Side-chain changes in a minibinder for an anti-sigma factor antagonist

The target is the anti-sigma factor antagonist of Nonomuraea solani.

Target sequence: MQLTGDLDVTSTETLHEAIEAVLVGRPSAIEVDMADLRFCDSCGLRALLQAQRRTGGAGAALHLSHVHGPLERVLTITQLDEAFTIDVPPPVS

Starting binder sequence: SRPMVEAKLDGLLREIKAYKDAGLPIDKRFAKKFKKIMSNAKPEDREDIKWYFVDKLMKILLA

In silico complex, binder last:
């Protein structure tokens, strides 16, 4: 799934609805592509962690790809990146 | 104590802001400092103190 625009208090419900929709297929992993995400605040980060708990409870790993900007720095400093399996940028198609 | 841990985190936040303002890299050395400061927090306080820091850190980096 791809995130665009803002991840904040105004969009967290949309994120949760999208996660629930993808979980219907009972996947083993969900990729959240953040390349076009322009803004993420602490509410957005909380929503990502809630999504991680939800997908983990459903047996799916949550992968974040193309993490950049302030979110990347916060995840690195606080070591919250360990919750998401953020590794190597995926190859371009 | 929790106030002492938060005061040390405020100092770390000021250092990070100074690096951002100077265009200096914000790298994993700050993660080490954060981890050491958090080791002084009681386990029951750690989640709240972590979000205290995350909220302020995100504001610095978004500014």
């Amino acid at each position: 799934m791809q995130l665009t625009g803002d991840l904040d208090v105004t969009s967290t419900e949309t994120l949760h609805e999208a996660i629930e929709a993808v979980l219907v297929g009972r996947p083993s992993a969900i990729e959240v592509d953040m390349a076009d995400l322009r803004f993420c605040d602490s509410c957005g980060l909380r929503a990502l962690l809630q999504a991680q708990r939800r997908t983990g409870g459903a047996g799916a790993a949550l992968h974040l790809s193309h993490v950049h900007g302030p979110l990347e720095r916060v995840l690195t400093i606080t070591q919250l990146d360990e919750a998401f399996t953020i590794d190597v940028p995926p190859p371009v198609s | 104590s929790r106030p002492m841990v938060e005061a040390k985190l405020d100092g770390l936040l000021r250092e990070i802001k100074a690096y951002k303002d100077a265009g200096l890299p914000i790298d994993k050395r700050f993660a080490k400092k954060f981890k050491k400061i958090m080791s002084n927090a009681k386990p029951e306080d750690r989640e709240d103190i972590k979000w205290y820091f995350v909220d302020k850190l995100m504001k610095i980096l978004l500014a």

All structures and effects on binding described here are computed predictions, and none has been tested by experiment.

Candidate 1. With M58→I in helix 3, the binder is predicted to grip the target about as well as before. Methionine lies against target D41, L45, P70 and V74; the shorter, branched isoleucine trades P70 for S42, and neighboring binder residues both gain and lose contacts. The packing seems rearranged without net benefit, and the starting design remains the running best.

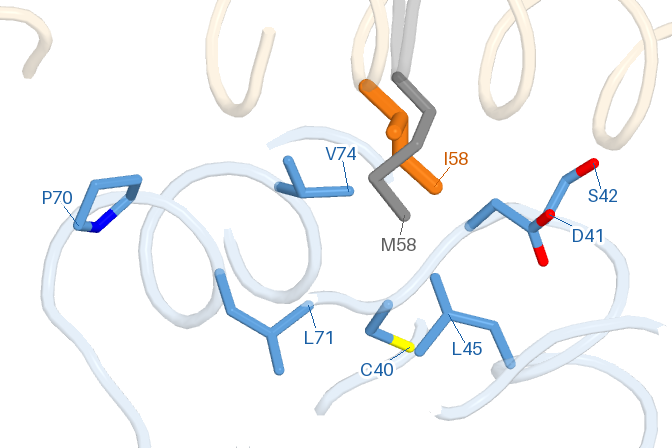
M58→I, with the old side chain gray, the new one orange and target residues, including S42, L45, P70 and V74, blue. Here and below, any dashes link polar atoms that lie close in one sampled model; only those that persist from model to model count as bonds in the text.

Candidate 2. When K35→L is introduced into helix 2 of the running best, predicted binding is essentially unchanged. Lysine only grazes Q79, in a target loop, whereas leucine rests against it. A nonpolar contact with this polar residue apparently offers little, and K35 stays.

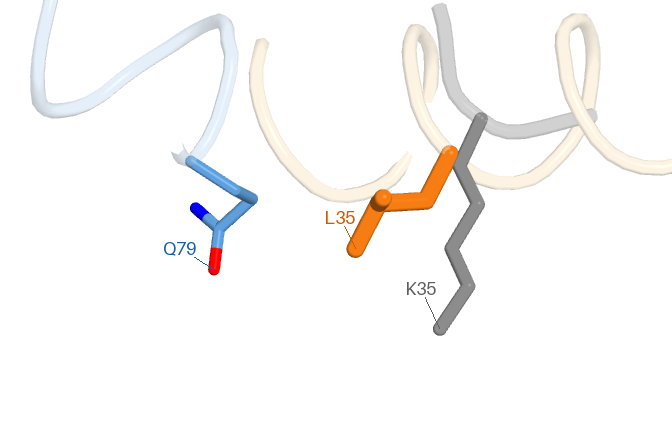
K35→L beside target Q79.

Candidate 3. Relative to the running best, L61→F in helix 3 is expected to bind about the same. The ring keeps leucine's contacts with target P70 and R73 and extends to I77. Binder I16 also reaches target I77, but binder V54 leaves target V74. These shifts may cancel, and the change is not kept.

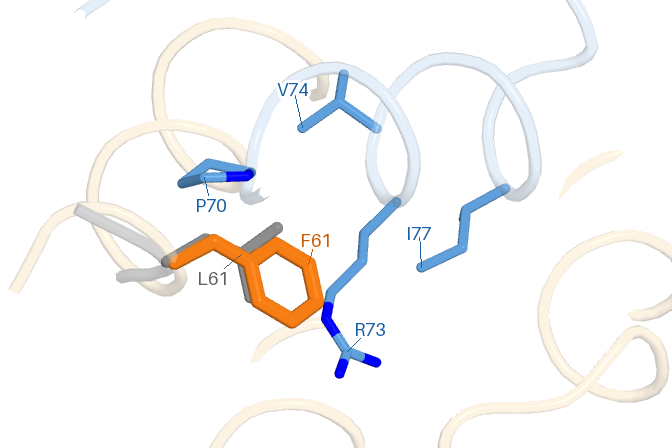
L61→F with target P70, R73, V74 and I77.

Candidate 4. With K28→E in helix 2, the binder's modeled grip is about the same. Lysine leans on target T76, while glutamate finds no lasting partner. Since both the lost contact and the reversed charge are tolerated, this position probably contributes little. K28 remains.

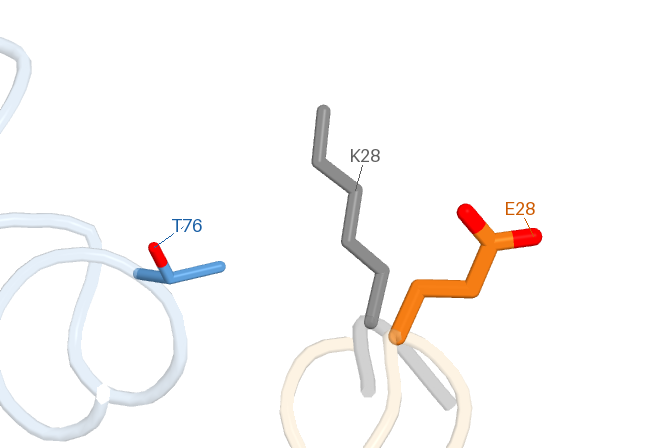
K28→E near target T76.

Candidate 5. When L61→I is introduced, predicted binding is weakened. Isoleucine still meets target P70 but exchanges R73 for V74, while binder V54 and M58 lose target V74 and P70, respectively. Branching close to the backbone may disturb the packing along helix 3, so that even an isomer of leucine fits less well. The running best keeps L61.

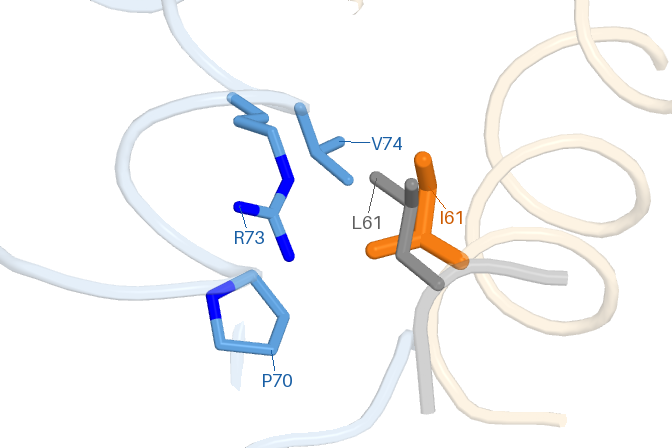
L61→I with target P70, R73 and V74.

Candidate 6. Relative to the running best, M58→F is predicted to bind better. Phenylalanine preserves methionine's contacts with target D41, L45, P70 and V74 and adds C40, S42 and L71. Its broad, nonpolar ring appears to fill the space between the target's loop and helices more completely than methionine or isoleucine does. This candidate becomes the running best.

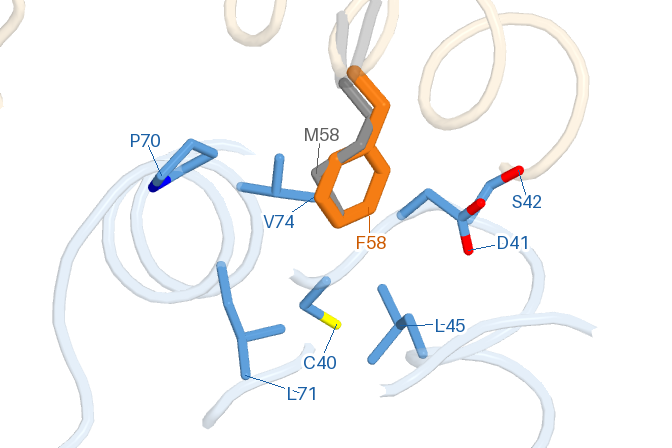
M58→F among target C40, D41, S42, L45, P70, L71 and V74.

Candidate 7. With L62→I, near the end of helix 3, the binder is expected to hold the target about equally well. Both side chains touch target F39, D41 and P70, so moving the branch point seems to offer this patch nothing new. The change is set aside.

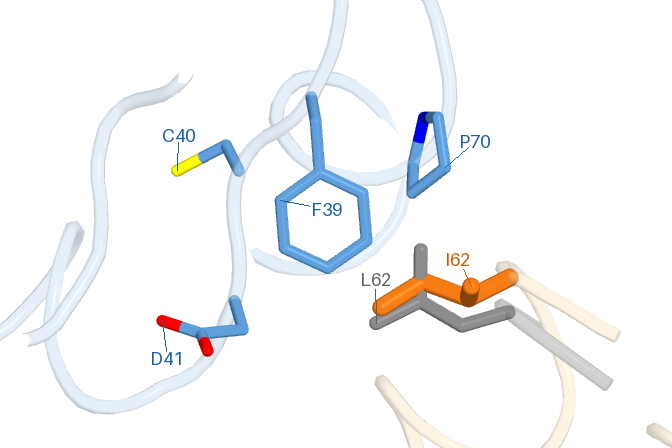
L62→I beside target F39, C40, D41 and P70.

Candidate 8. When F34→Y is introduced into helix 2, computed binding is essentially unchanged. Either ring sits against target I77 and T78, and the added hydroxyl makes no hydrogen bond to the target, which may explain the neutral result. F34 is retained.

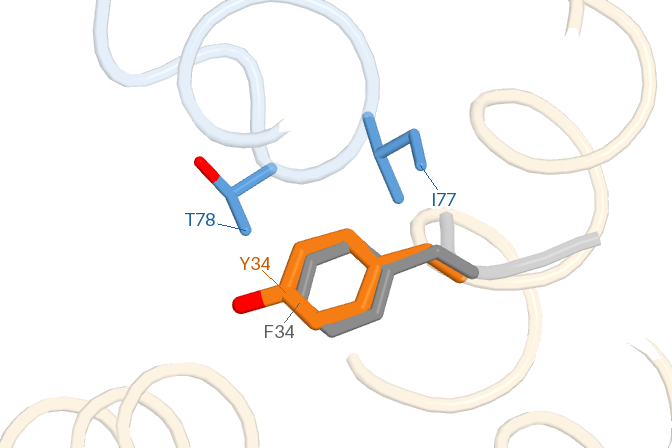
F34→Y beside target I77 and T78.

Candidate 9. Relative to the running best, F58→W is predicted to bind far worse. Tryptophan gains a hydrogen bond to the backbone of target C40 and still touches D41, L45, L71 and V74, but it gives up S42 and P70. The larger ring system probably cannot seat itself as phenylalanine does, and the hydrogen bond does not compensate. F58 stays.

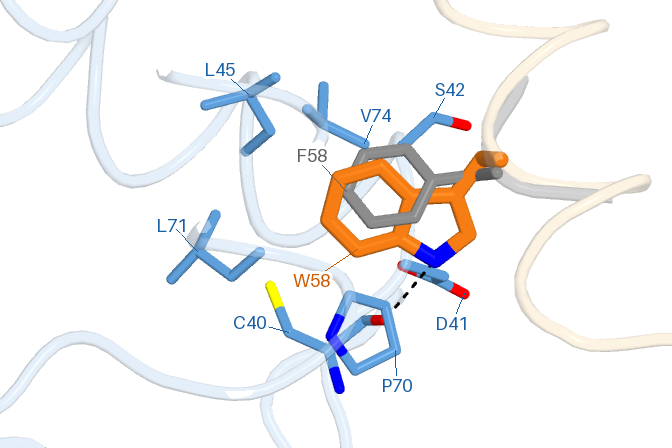
F58→W among target C40, S42, L45, P70 and V74.

Candidate 10. With K35→E and W51→E together, the predicted grip is about the same. Binder E35 forms a hydrogen bond to target Q79, which lysine only brushed. In helix 3, tryptophan's packing against target S42, L45, R46 and L49 gives way to a salt bridge between binder E51 and target R46. Polar gains may offset the lost packing, although the separate effects are unknown. Neither change is carried forward.

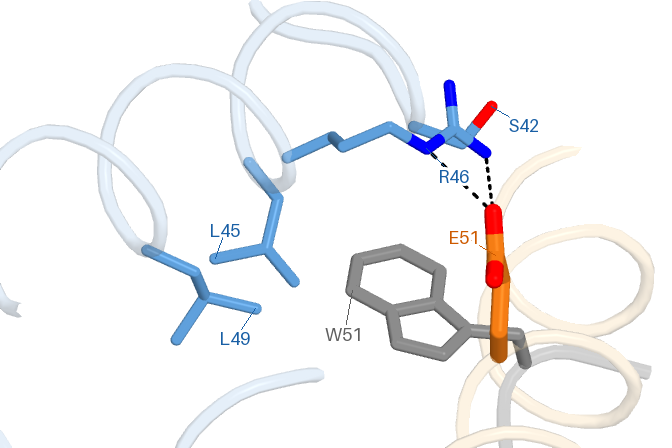
W51→E with target S42, L45, R46 and L49.

Candidate 11. When D55→N is introduced into helix 3, modeled binding is left much as it was. Aspartate and asparagine each form a hydrogen bond to target S42, suggesting that this interaction does not need a negative charge. The running best keeps D55.

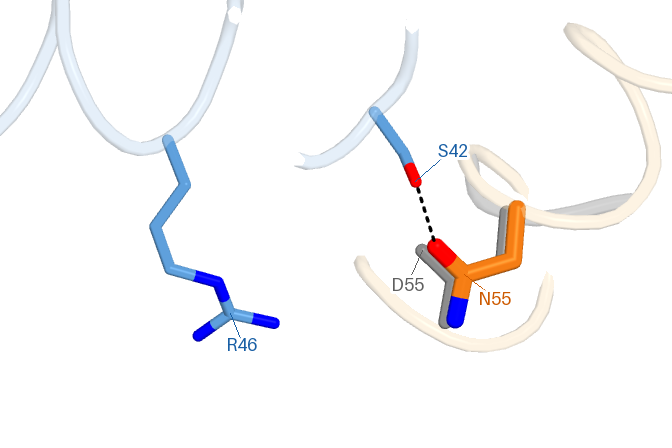
D55→N near target S42 and R46.

Candidate 12. Relative to the running best, the pair F58→Y and L62→F is expected to bind far worse. Binder Y58 loses target P70 and L71, F62 loses target D41, and the neighboring binder L61 parts from target P70. A new salt bridge between binder E47 and target R53 does not make up the difference. Tyrosine's hydroxyl may suit the largely nonpolar site poorly, or the ring at 62 may crowd it; this candidate cannot assign the blame. Both changes are dropped.

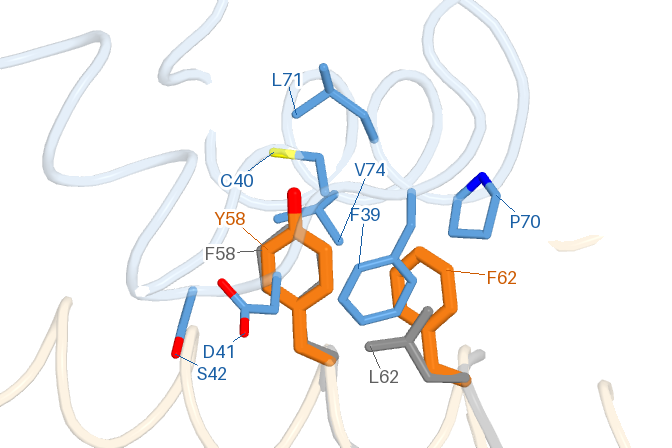
F58→Y and L62→F with target F39, D41, P70, L71 and V74.

Candidate 13. With K36→E in helix 2, the binder is predicted to grip about the same. Neither side chain stays in contact with the target, which likely explains why reversing the charge matters so little. K36 remains.

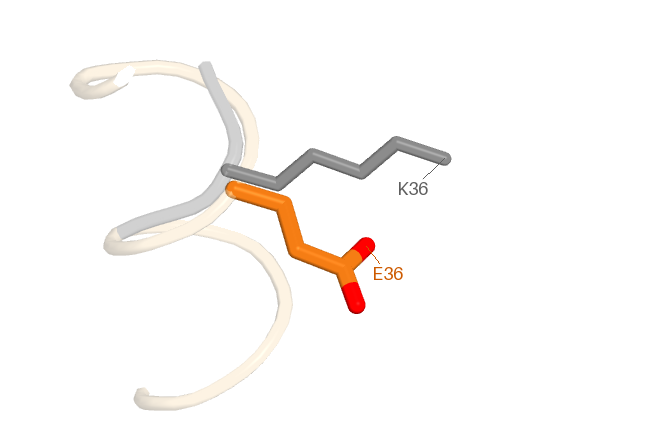
K36→E, with no target residue near enough to be drawn.

Candidate 14. When W51→Q is introduced, predicted binding is essentially unchanged. Tryptophan covers target S42, L45, R46 and L49, whereas glutamine merely skims S42 and R46. The contacts do not explain why this loss is tolerated, but it agrees with candidate 10: a large side chain at an interface need not be essential. W51 stays in the running best.

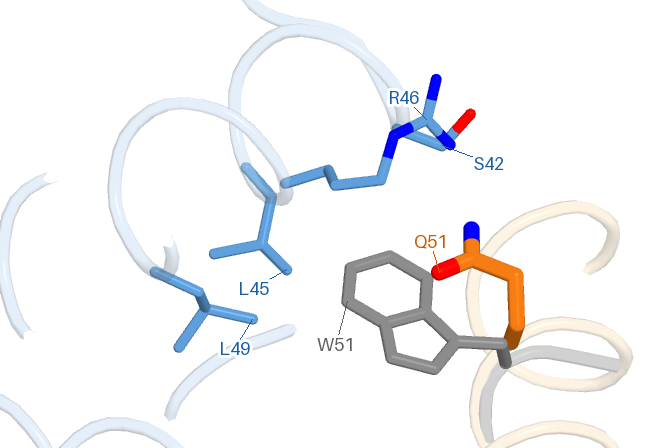
W51→Q with target S42, L45, R46 and L49.

Candidate 15. Relative to the running best, F34→L combined with L61→F is expected to bind about the same. The smaller residue at 34 keeps target T78 but releases I77, while the ring at 61 adds target V74 and I77 to P70 and R73. As in candidate 3, binder V54 loses target V74. Nonpolar contact seems only to be redistributed, and neither change is kept.

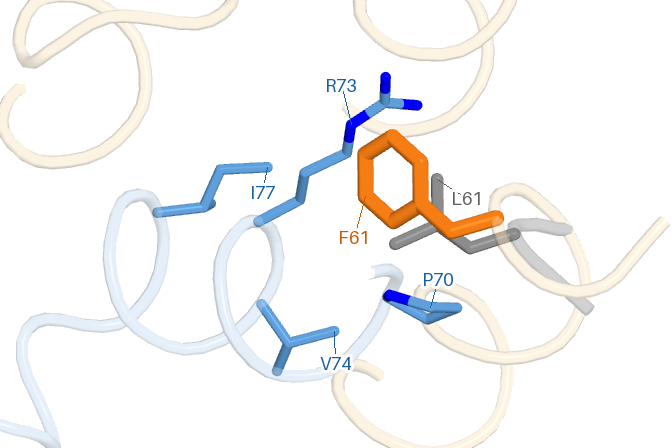
L61→F beside target P70, R73, V74 and I77.

Candidate 16. With L62→N, the binder is predicted to grip the target better. Asparagine stays against target F39, gives up leucine's contacts with D41 and P70, and forms a hydrogen bond to the backbone of C40. Loops often leave backbone groups free to pair, so a small amide plausibly suits this spot better than leucine or isoleucine. N62 joins F58 in the running best.

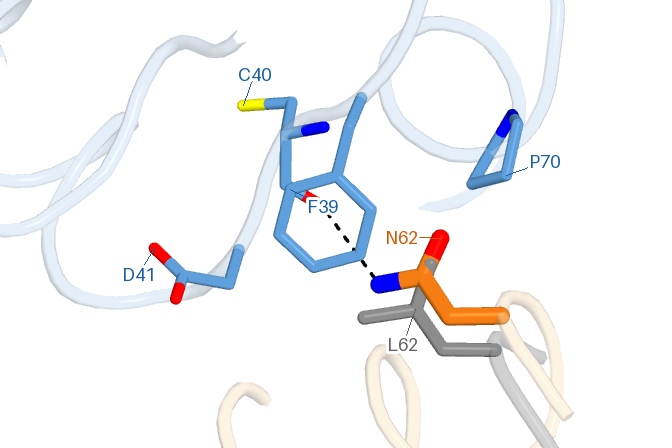
L62→N beside target F39, C40, D41 and P70.

Candidate 17. When K50→R and Y52→K are introduced into helix 3, predicted binding is improved. Arginine keeps lysine's contact with target L80 and adds a hydrogen bond to the backbone of T78, while position 52 has no lasting target contact before or after. Elsewhere, the backbone of binder A31 gains a hydrogen bond to target Q79, binder V54 reaches target T78, and binder W51 exchanges target S42 for L80. Arginine may help anchor this end of the target helix, but neither change is tried alone, so the credit belongs to the pair. Both enter the running best.

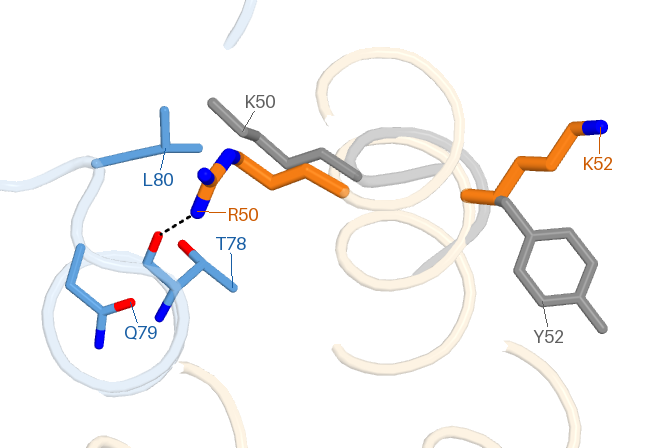
K50→R and Y52→K with target T78, Q79 and L80.

Candidate 18. Relative to the running best, R50→Y is predicted to bind worse. Tyrosine lies against target T78 and L80 and forms a hydrogen bond to T78, but arginine's bond to that residue's backbone is gone. Binder W51 and V54 lose target L80 and T78, respectively, although binder I26 gains target I77 and binder N62 gains target P70. A rigid, neutral ring may serve this site less well than a long, flexible, positively charged side chain. R50 is retained.

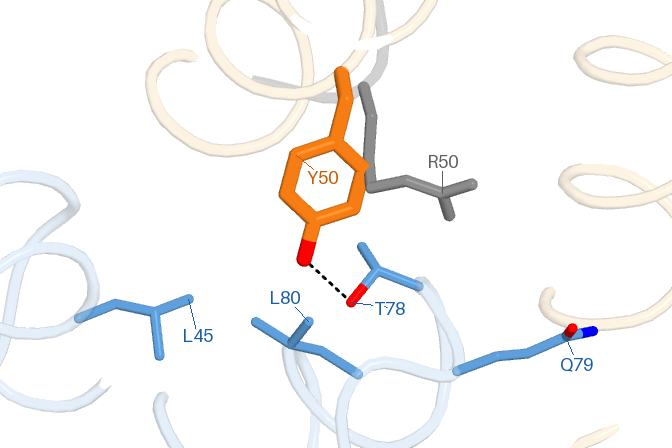
R50→Y with target L45, T78, Q79 and L80.

The best design overall is candidate 17, which carries K50→R, Y52→K, M58→F and L62→N. It is predicted to bind far better than the starting design, and its interface is modeled with confidence.

Final binder sequence: SRPMVEAKLDGLLREIKAYKDAGLPIDKRFAKKFKKIMSNAKPEDREDIRWKFVDKLFKILNA

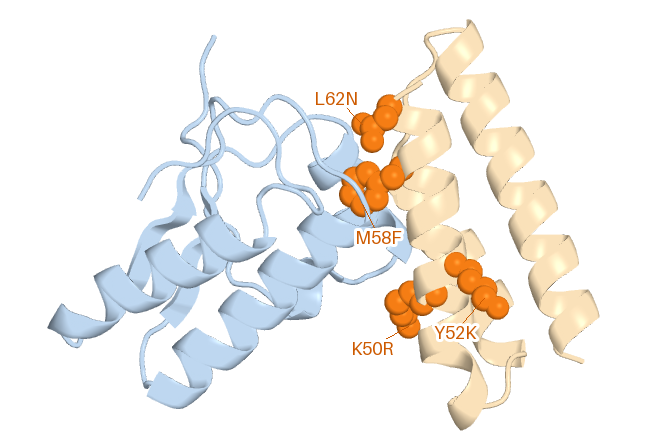
The final complex, with the target pale blue, the binder pale orange and the side chains that differ from the start shown as orange spheres.

The predictions favor a nonpolar core centered on phenylalanine at binder position 58, spanning the target from C40 and L45 to P70, L71 and V74. Binder F30, A31, F34, F53, V54, L57 and L61 extend the packing along the target helix from P70 to T78. Of these, position 34 tolerates tyrosine and position 61 tolerates phenylalanine; the others are untested.

Around this core, the predictions favor hydrogen bonds to the target backbone: asparagine at binder position 62 for target C40, and arginine at 50, introduced together with lysine at 52, for target T78. Either aspartate or asparagine at binder position 55 can pair with target S42, and the changes tried at binder positions 28, 35, 36 and 51 make little difference. The models disfavor tryptophan at 58 and the combination of tyrosine at 58 with phenylalanine at 62 most strongly, followed by isoleucine at 61 and tyrosine in place of arginine at 50.